The nanobody studied here covers a patch of staphostatin B made of several strands and an adjoining loop, where hydrophobic side chains lie among charged ones.

Target: MDKININVKYLESLSKAEEELLNHFKGEWISQDDSLSVNIRILFAEPSDLEDIYDIKTISTTDNELTLSQTSTQDFVVCLKKKDLQHISYEVMDIEGIGSSKPYLLEKG

Starting nanobody: QVQLQESGGGLVQAGGSLRLSCAASGSTISGNTVGWYRQAPGKQREFVAISFSGVIEYAGSVKGRFTISRDNAKNTVYLQMNSLEPEDTAVYYCNVIDPFGAYWGQGTQVTVSA

Structure prediction before any mutation:
């Protein structure tokens, strides 16, 4: 099982609806075949010494979508979409938006 | 650390063939998205070929002439380029996208003379 940790820096400028969507992604999400686990946390304080720290690039309550960029030198974007109360999709895209991973359908763990 | 190393570029006459290779380390290509992109001088990097989840797609300008393939045991991606044209002249980059990130090689030059 591949295990991914995503630590999202909280952004104080978010609307209430945007915060609600961000909070939906919080927690552990597991692919149906147990090949991938994604654990999403929200950091409310100054950036820590943790690796895998992400900034919110875009958030859309209309599209139920959150995109994240890593604060390190990696050149990719993580795209998260709410599918329903128990499912999200997870996708990695290159920073130029030309290529992407397959989308992973993840279930609330 | 993920590293991608392209090779197989060079100078070839129009109508010729080249086979590009991309050796990956630090990430497996099996089950992941692999692709080839190219950048001609003064132009934006453009899509050439992509392989993911049993699906293969090509840019219209190379369809029928180029073939992407992979050898999972060698962790290597290939681009077979046939019927090359001067317009195919570019630096060719391989790309791997896994659940952890997206990675690019340093590129290999392909030059097609008339």
């Amino acid at each position: 099982m591949d295990k991914i940790n995503i630590n999202v820096k909280y952004l104080e400028s978010l609307s209430k609806a945007e915060e609600e969507l961000l909070n939906h992604f919080k927690g552990e999400w597991i692919s149906q075949d147990d090949s991938l686990s994604v654990n999403i946390r929200i950091l409310f304080a100054e950036p820590s010494d943790l690796e895998d720290i992400y900034d919110i690039k875009t958030i859309s309550t209309t599209d139920n979508e959150l995109t994240l960029s890593q604060t390190s030198t990696q050149d990719f974007v993580v795209c998260l979409k709410k599918k329903d109360l128990q499912h999200i999709s997870y996708e990695v895209m290159d920073i130029e938006g030309i290529g992407s991973s397959k989308p992973y359908l993840l279930e609330k763990g | 650390q993920v590293q991608l190393q392209e090779s197989g570029g060079g100078l070839v006459q129009a109508g010729g063939s080249l086979r590009l290779s991309c050796a990956a380390s630090g990430s497996t290509i099996s089950g992941n998205t692999v692709g080839w992109y190219r950048q001609a001088p003064g132009k934006q990097r453009e899509f050439v070929a992509i392989s993911f989840s049993g699906v293969i797609e090509y840019a219209g300008s190379v369809k029928g002439r180029f073939t992407i393939s992979r050898d999972n045991a060698k962790n290597t991606v290939y681009l077979q380029m046939n019927s090359l044209e001067p317009e195919d002249t570019a630096v060719y980059y391989c790309n791997v996208i896994d659940p952890f990130g997206a990675y690019w090689g340093q590129g290999t030059q392909v030059t097609v003379s008339a």

All structures and binding verdicts here come from computation, not experiment. Numbering runs sequentially along each chain, without an antibody scheme.

Initially, the binder's CDR3 sets Ile97 against target Val92 and Gly99 through Ser101, Pro99 against target Leu36 and Tyr104, and Phe100 against target Asp2 and Ile4. In CDR1, Thr33 hydrogen-bonds to the backbone of target Ser100, while framework Tyr37 and Phe47 meet target Ile98. Each design is made from, and compared with, the best design so far.

What does A102P do in CDR3?

Prediction: Predicted affinity falls sharply. Binder Ala102 rests on target Asp94, but with proline no reliable complex emerges. Proline's backbone constraint may not suit the loop in this sequence.

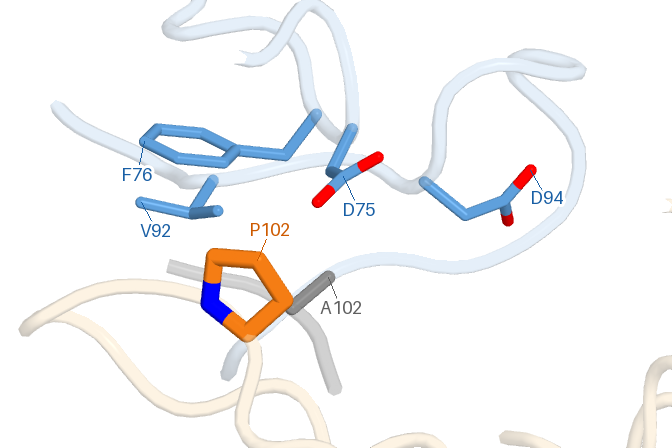
A102P near target Asp75, Phe76, Val92 and Asp94, with the old side chain gray, the new orange and target residues blue. Throughout, dashed lines are the polar contacts of just the one model drawn; the discussion ignores those that don't recur across predictions.

How does T33I/S53D/P99V fare?

Prediction: Computed binding is essentially unchanged, so the starting design stays. Binder Ile33 trades the hydrogen bond for added packing on target Met93, and Asp53 finds no steady partner. Binder Val99 keeps a backbone bond to target Tyr90 but leaves Leu36. The nanobody shifts, and new CDR2 contacts may offset those its Ile97 loses.

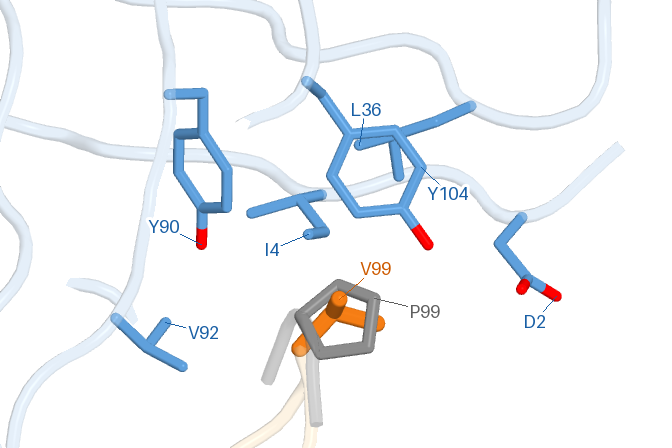
P99V among target Asp2, Ile4, Leu36, Tyr90, Val92 and Tyr104.

What about I97T/F100I/A102R, all in CDR3?

Prediction: This is a much poorer predicted binder, with no dependable placement. Binder positions 97 and 100 lose hydrophobic bulk, which may outweigh any attraction between the arginine and target Asp94.

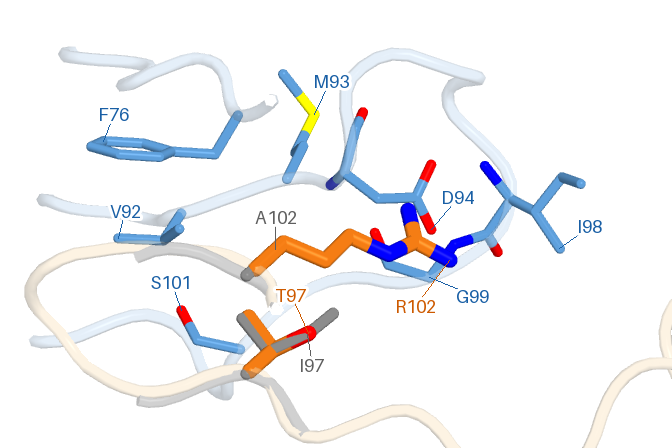
I97T/A102R laid onto the earlier pose, near target Phe76, Val92 and Asp94.

Does S53Y/I97N/F100Y/A102Y help?

Prediction: The set is computed to be strongly unfavorable, and no clear pose forms. Polar asparagine may be a poor partner for target Val92, though the tyrosines could also be responsible.

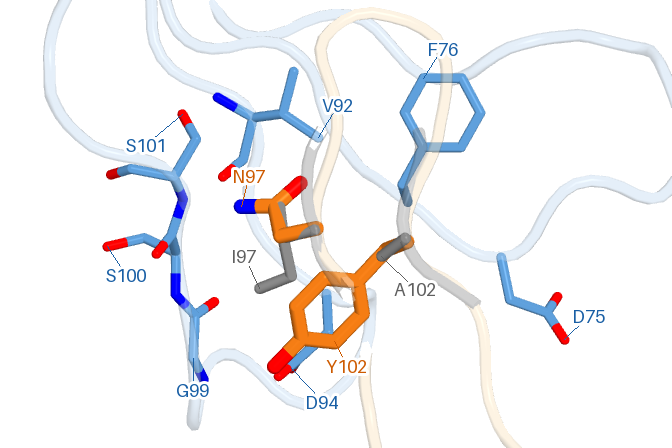
I97N/A102Y laid onto the earlier pose, near target Phe76, Val92, Asp94 and Ser100.

What happens with A102T alone?

Prediction: Predicted affinity falls, and the binding position becomes uncertain. Branched threonine may fit awkwardly where alanine meets target Asp94.

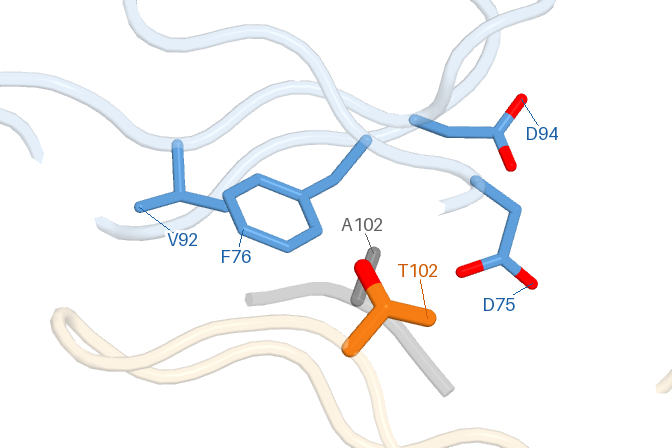
A102T beside target Asp75, Phe76, Val92 and Asp94.

Does removing a CDR3 charge with D98N matter?

Prediction: Predicted affinity rises, and the mutation is kept. Binder Asp98 only grazes target Val92, and asparagine adds just a brush with target Ser101, so contacts explain little. Shedding negative charge near an acidic target may help.

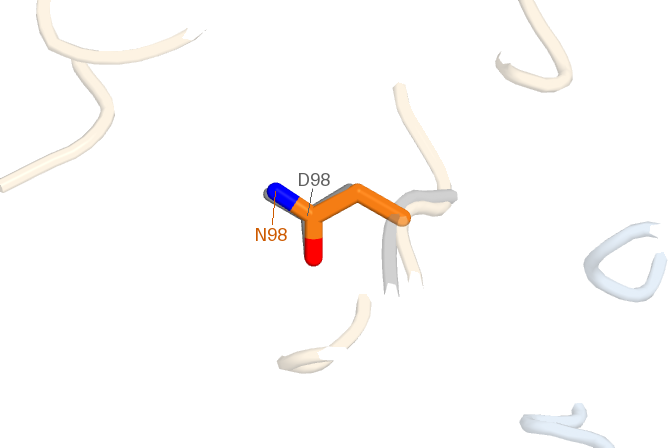
D98N, with no target residue close enough to draw.

With Asn98 in the binder, what does T33I/F52I/I97L/G101E bring?

Prediction: Modelled affinity drops steeply, leaving no trustworthy pose. Binder Ile33 lacks a hydroxyl for target Ser100, Leu97 reshapes a central contact, and Glu101 adds bulk and charge near target Phe76 and Val92. Any of these could contribute.

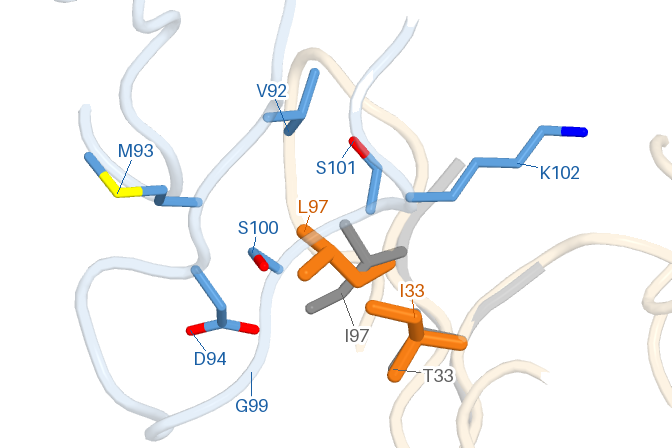
T33I/I97L laid onto the earlier pose, near target Val92, Asp94 and Ser100.

How does A102P behave alongside binder Asn98?

Prediction: It is computed to be highly unfavorable. Proline meets target Phe76 instead of Asp94. Framework Tyr37 loses target Gly97 and its hydrogen bond to the Ile98 backbone, and framework Arg45 loses its salt bridge with target Glu96, suggesting a cost spread across the interface.

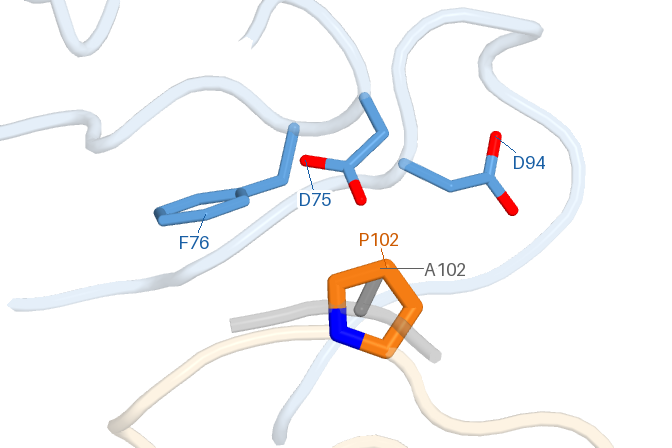
A102P with target Asp75, Phe76 and Asp94.

What follows from F52W/I97V/F100D/G101T?

Prediction: A far poorer predicted binder results, without a settled pose. Valine shortens binder position 97, and aspartate replaces the ring lying on target Asp2 and Ile4, plausibly exchanging packing for repulsion.

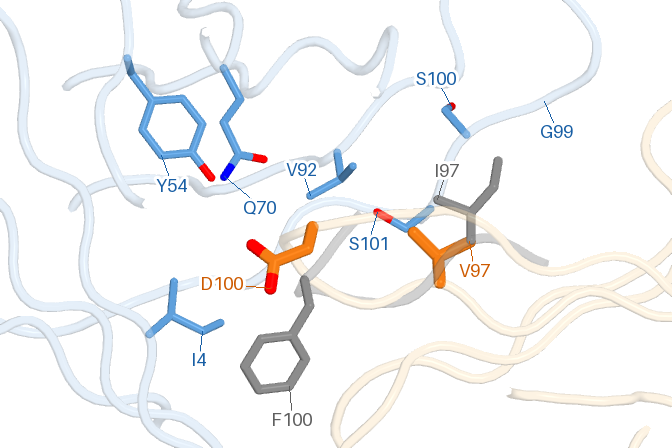
I97V/F100D near target Ile4, Val92, Gly99 and Ser100.

Where does F52K/Y58T/A102P lead?

Prediction: It gives a better predicted binder, and all three mutations carry forward. In CDR2, Phe52 merely skims target Ser100, whereas Lys52 hydrogen-bonds to it and forms a salt bridge with target Glu91. Binder Pro102 now reaches both target Phe76 and Asp94, while position 58 has no steady contact. Since proline alone fares badly, lysine is the likeliest contributor, though its effect is not isolated.

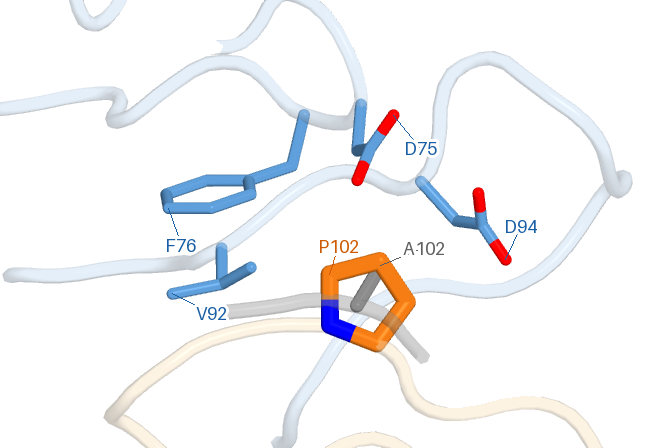
A102P against target Asp75, Phe76, Val92 and Asp94.

What does T28S/N32D/S53E/I56P do across CDR1 and CDR2?

Prediction: The set is computed to be favorable and becomes the best design so far. Binder Glu53 lies against target Lys102, which serine hardly reaches, so length and opposite charge may help. Binder position 32 still only brushes target Tyr104, and positions 28 and 56 lack lasting contacts. Credit belongs to the group.

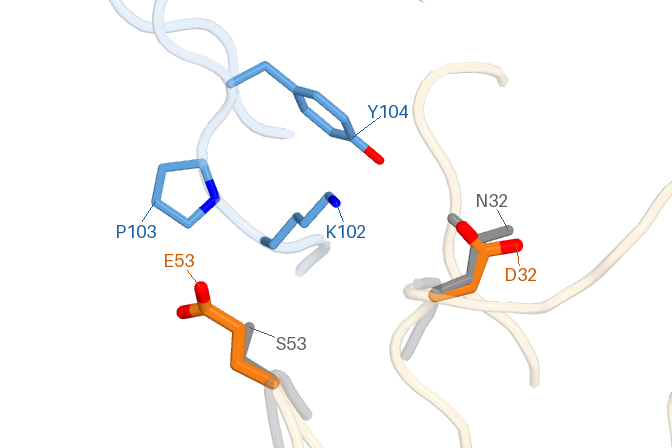
N32D/S53E beside target Lys102, Pro103 and Tyr104.

How about G31W/E53V/I97S/F100R?

Prediction: Predicted affinity plunges, and no convincing complex remains. The binder gives up its acid beside target Lys102 and hydrophobic side chains on target Val92 and Ile4, all plausible costs.

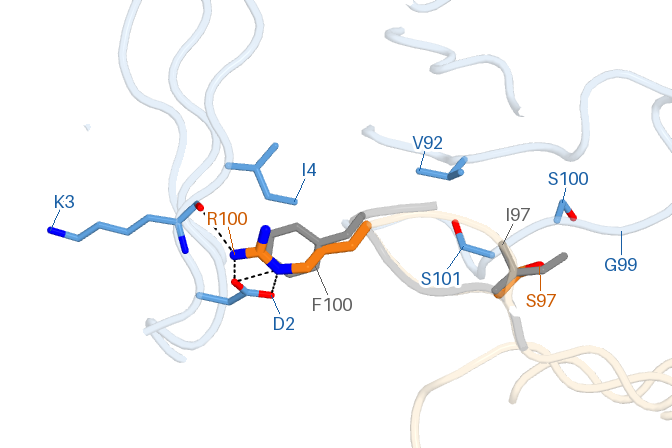
I97S/F100R near target Asp2, Lys3, Ile4 and Val92.

What is the effect of T33D/I50T/E53V/P102A?

Prediction: The design is a much poorer predicted binder. Binder Asp33 preserves the bond to target Ser100, but Val53 leaves target Lys102, Lys52 loses target Glu91, and Tyr37 moves from the target loop to Asp94. The replacement contacts apparently fail to compensate.

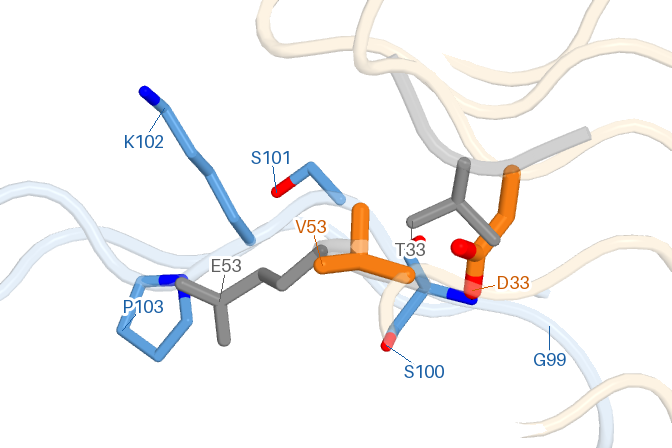
T33D/E53V along target Gly99 through Pro103.

Does N98L suit CDR3?

Prediction: Computed affinity falls. Leucine retains the faint contact with target Val92 but not Ser101, while binder Asp32 gains a hydrogen bond to target Tyr104. These changes do not clearly explain the result, though a neutral polar residue seems preferred here.

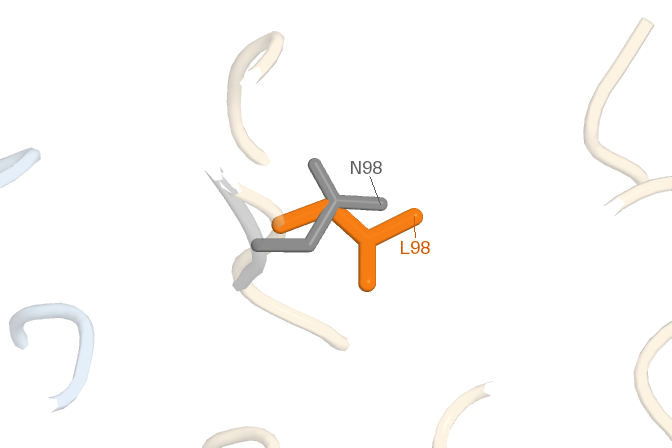
N98L, with no target residue near enough to show.

What comes of T33P/N98D/P99L?

Prediction: The combination is computed to be very unfavorable, and the nanobody cannot be placed reliably. It loses the hydroxyl facing target Ser100, regains the less favored Asp98, and gives up a proline that may shape CDR3 against target Leu36 and Tyr104.

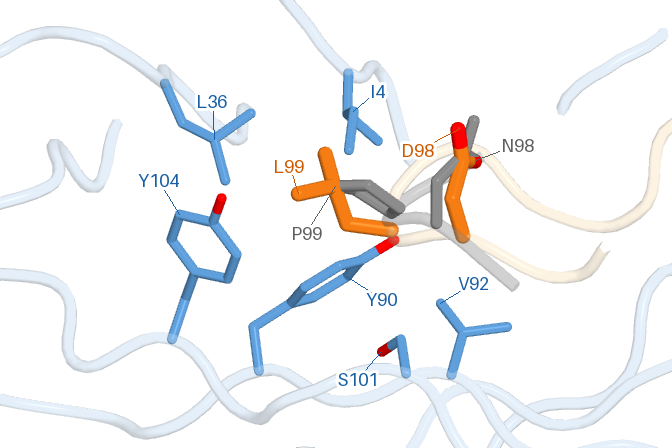
N98D/P99L near target Leu36, Tyr90, Val92 and Tyr104.

How does G31Q/K52H/E53Q compare?

Prediction: Predicted affinity falls a long way. Binder His52 hydrogen-bonds to target Lys102, replacing lysine's links to target Glu91 and Ser100, and binder Gln53 scarcely reaches Lys102. The binder's Thr33 and Phe47 also lose their holds on the loop. Weaker charge pairing may underlie the drop.

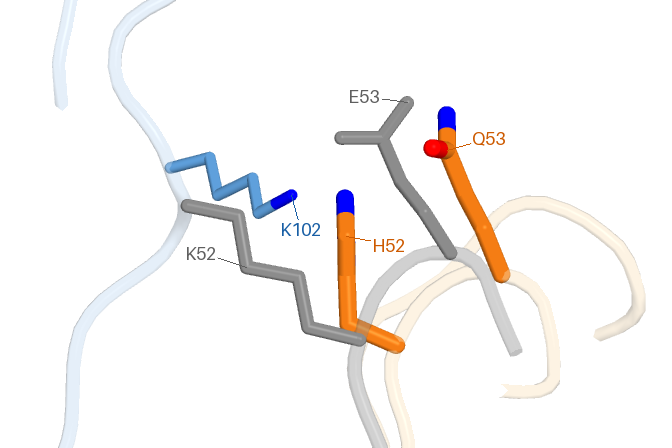
K52H/E53Q beside target Lys102, with the old binder laid onto the new pose.

What does K52M/E53D/V55T/P102A yield?

Prediction: It makes a far poorer predicted binder. Binder Asp53 gains a salt bridge with target Lys102, but Met52 lacks lysine's bonds to target Glu91 and Ser100, Ala102 leaves target Phe76, and framework contacts with the loop rearrange. The new salt bridge appears insufficient to cover these losses.

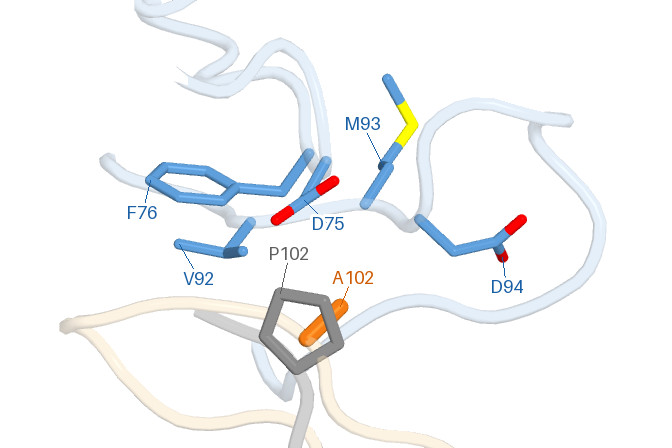
P102A near target Asp75, Phe76, Val92, Met93 and Asp94.

The best design overall is T28S/N32D/F52K/S53E/I56P/Y58T/D98N/A102P, a far better predicted binder than the start, with a confidently modelled interface.

Final nanobody: QVQLQESGGGLVQAGGSLRLSCAASGSSISGDTVGWYRQAPGKQREFVAISKEGVPETAGSVKGRFTISRDNAKNTVYLQMNSLEPEDTAVYYCNVINPFGPYWGQGTQVTVSA

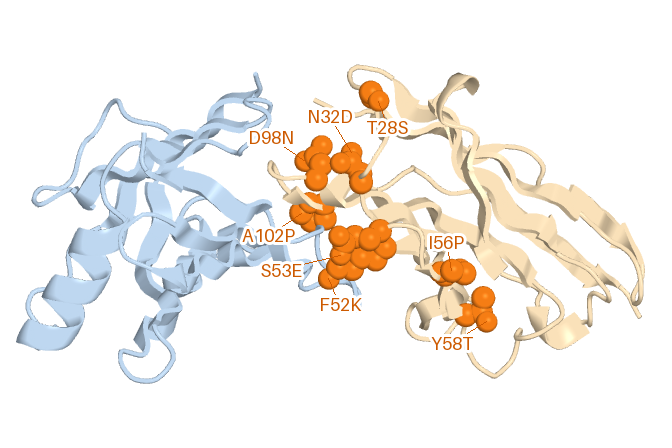
The final complex, with the target pale blue, the binder pale orange and mutated side chains as orange spheres.

The predictions favor a hydrophobic CDR3: Ile97 on target Val92 and the adjoining loop, Pro99 on target Leu36 and Tyr104, and aromatic Phe100 on target Asp2 through Ile4. Every design replacing binder Ile97 or Phe100 fares much worse, although always with other mutations present. Between them, neutral Asn98 does better than aspartate or leucine.

Around this core, the models favor complementary charges, with binder Lys52 at target Glu91, binder Glu53 at target Lys102 and framework Arg45 at target Glu96. They also favor holding the target loop through hydrogen bonds from binder Thr33 and Tyr37 to its backbone, with framework Phe47 against target Ile98.

The predictions argue against making the core's hydrophobic positions polar, neutralizing the CDR2 charges or loosening the framework's grip. Binder position 102 depends on its surroundings: threonine and proline are each unfavorable alone, and proline enters the best design only together with F52K/Y58T.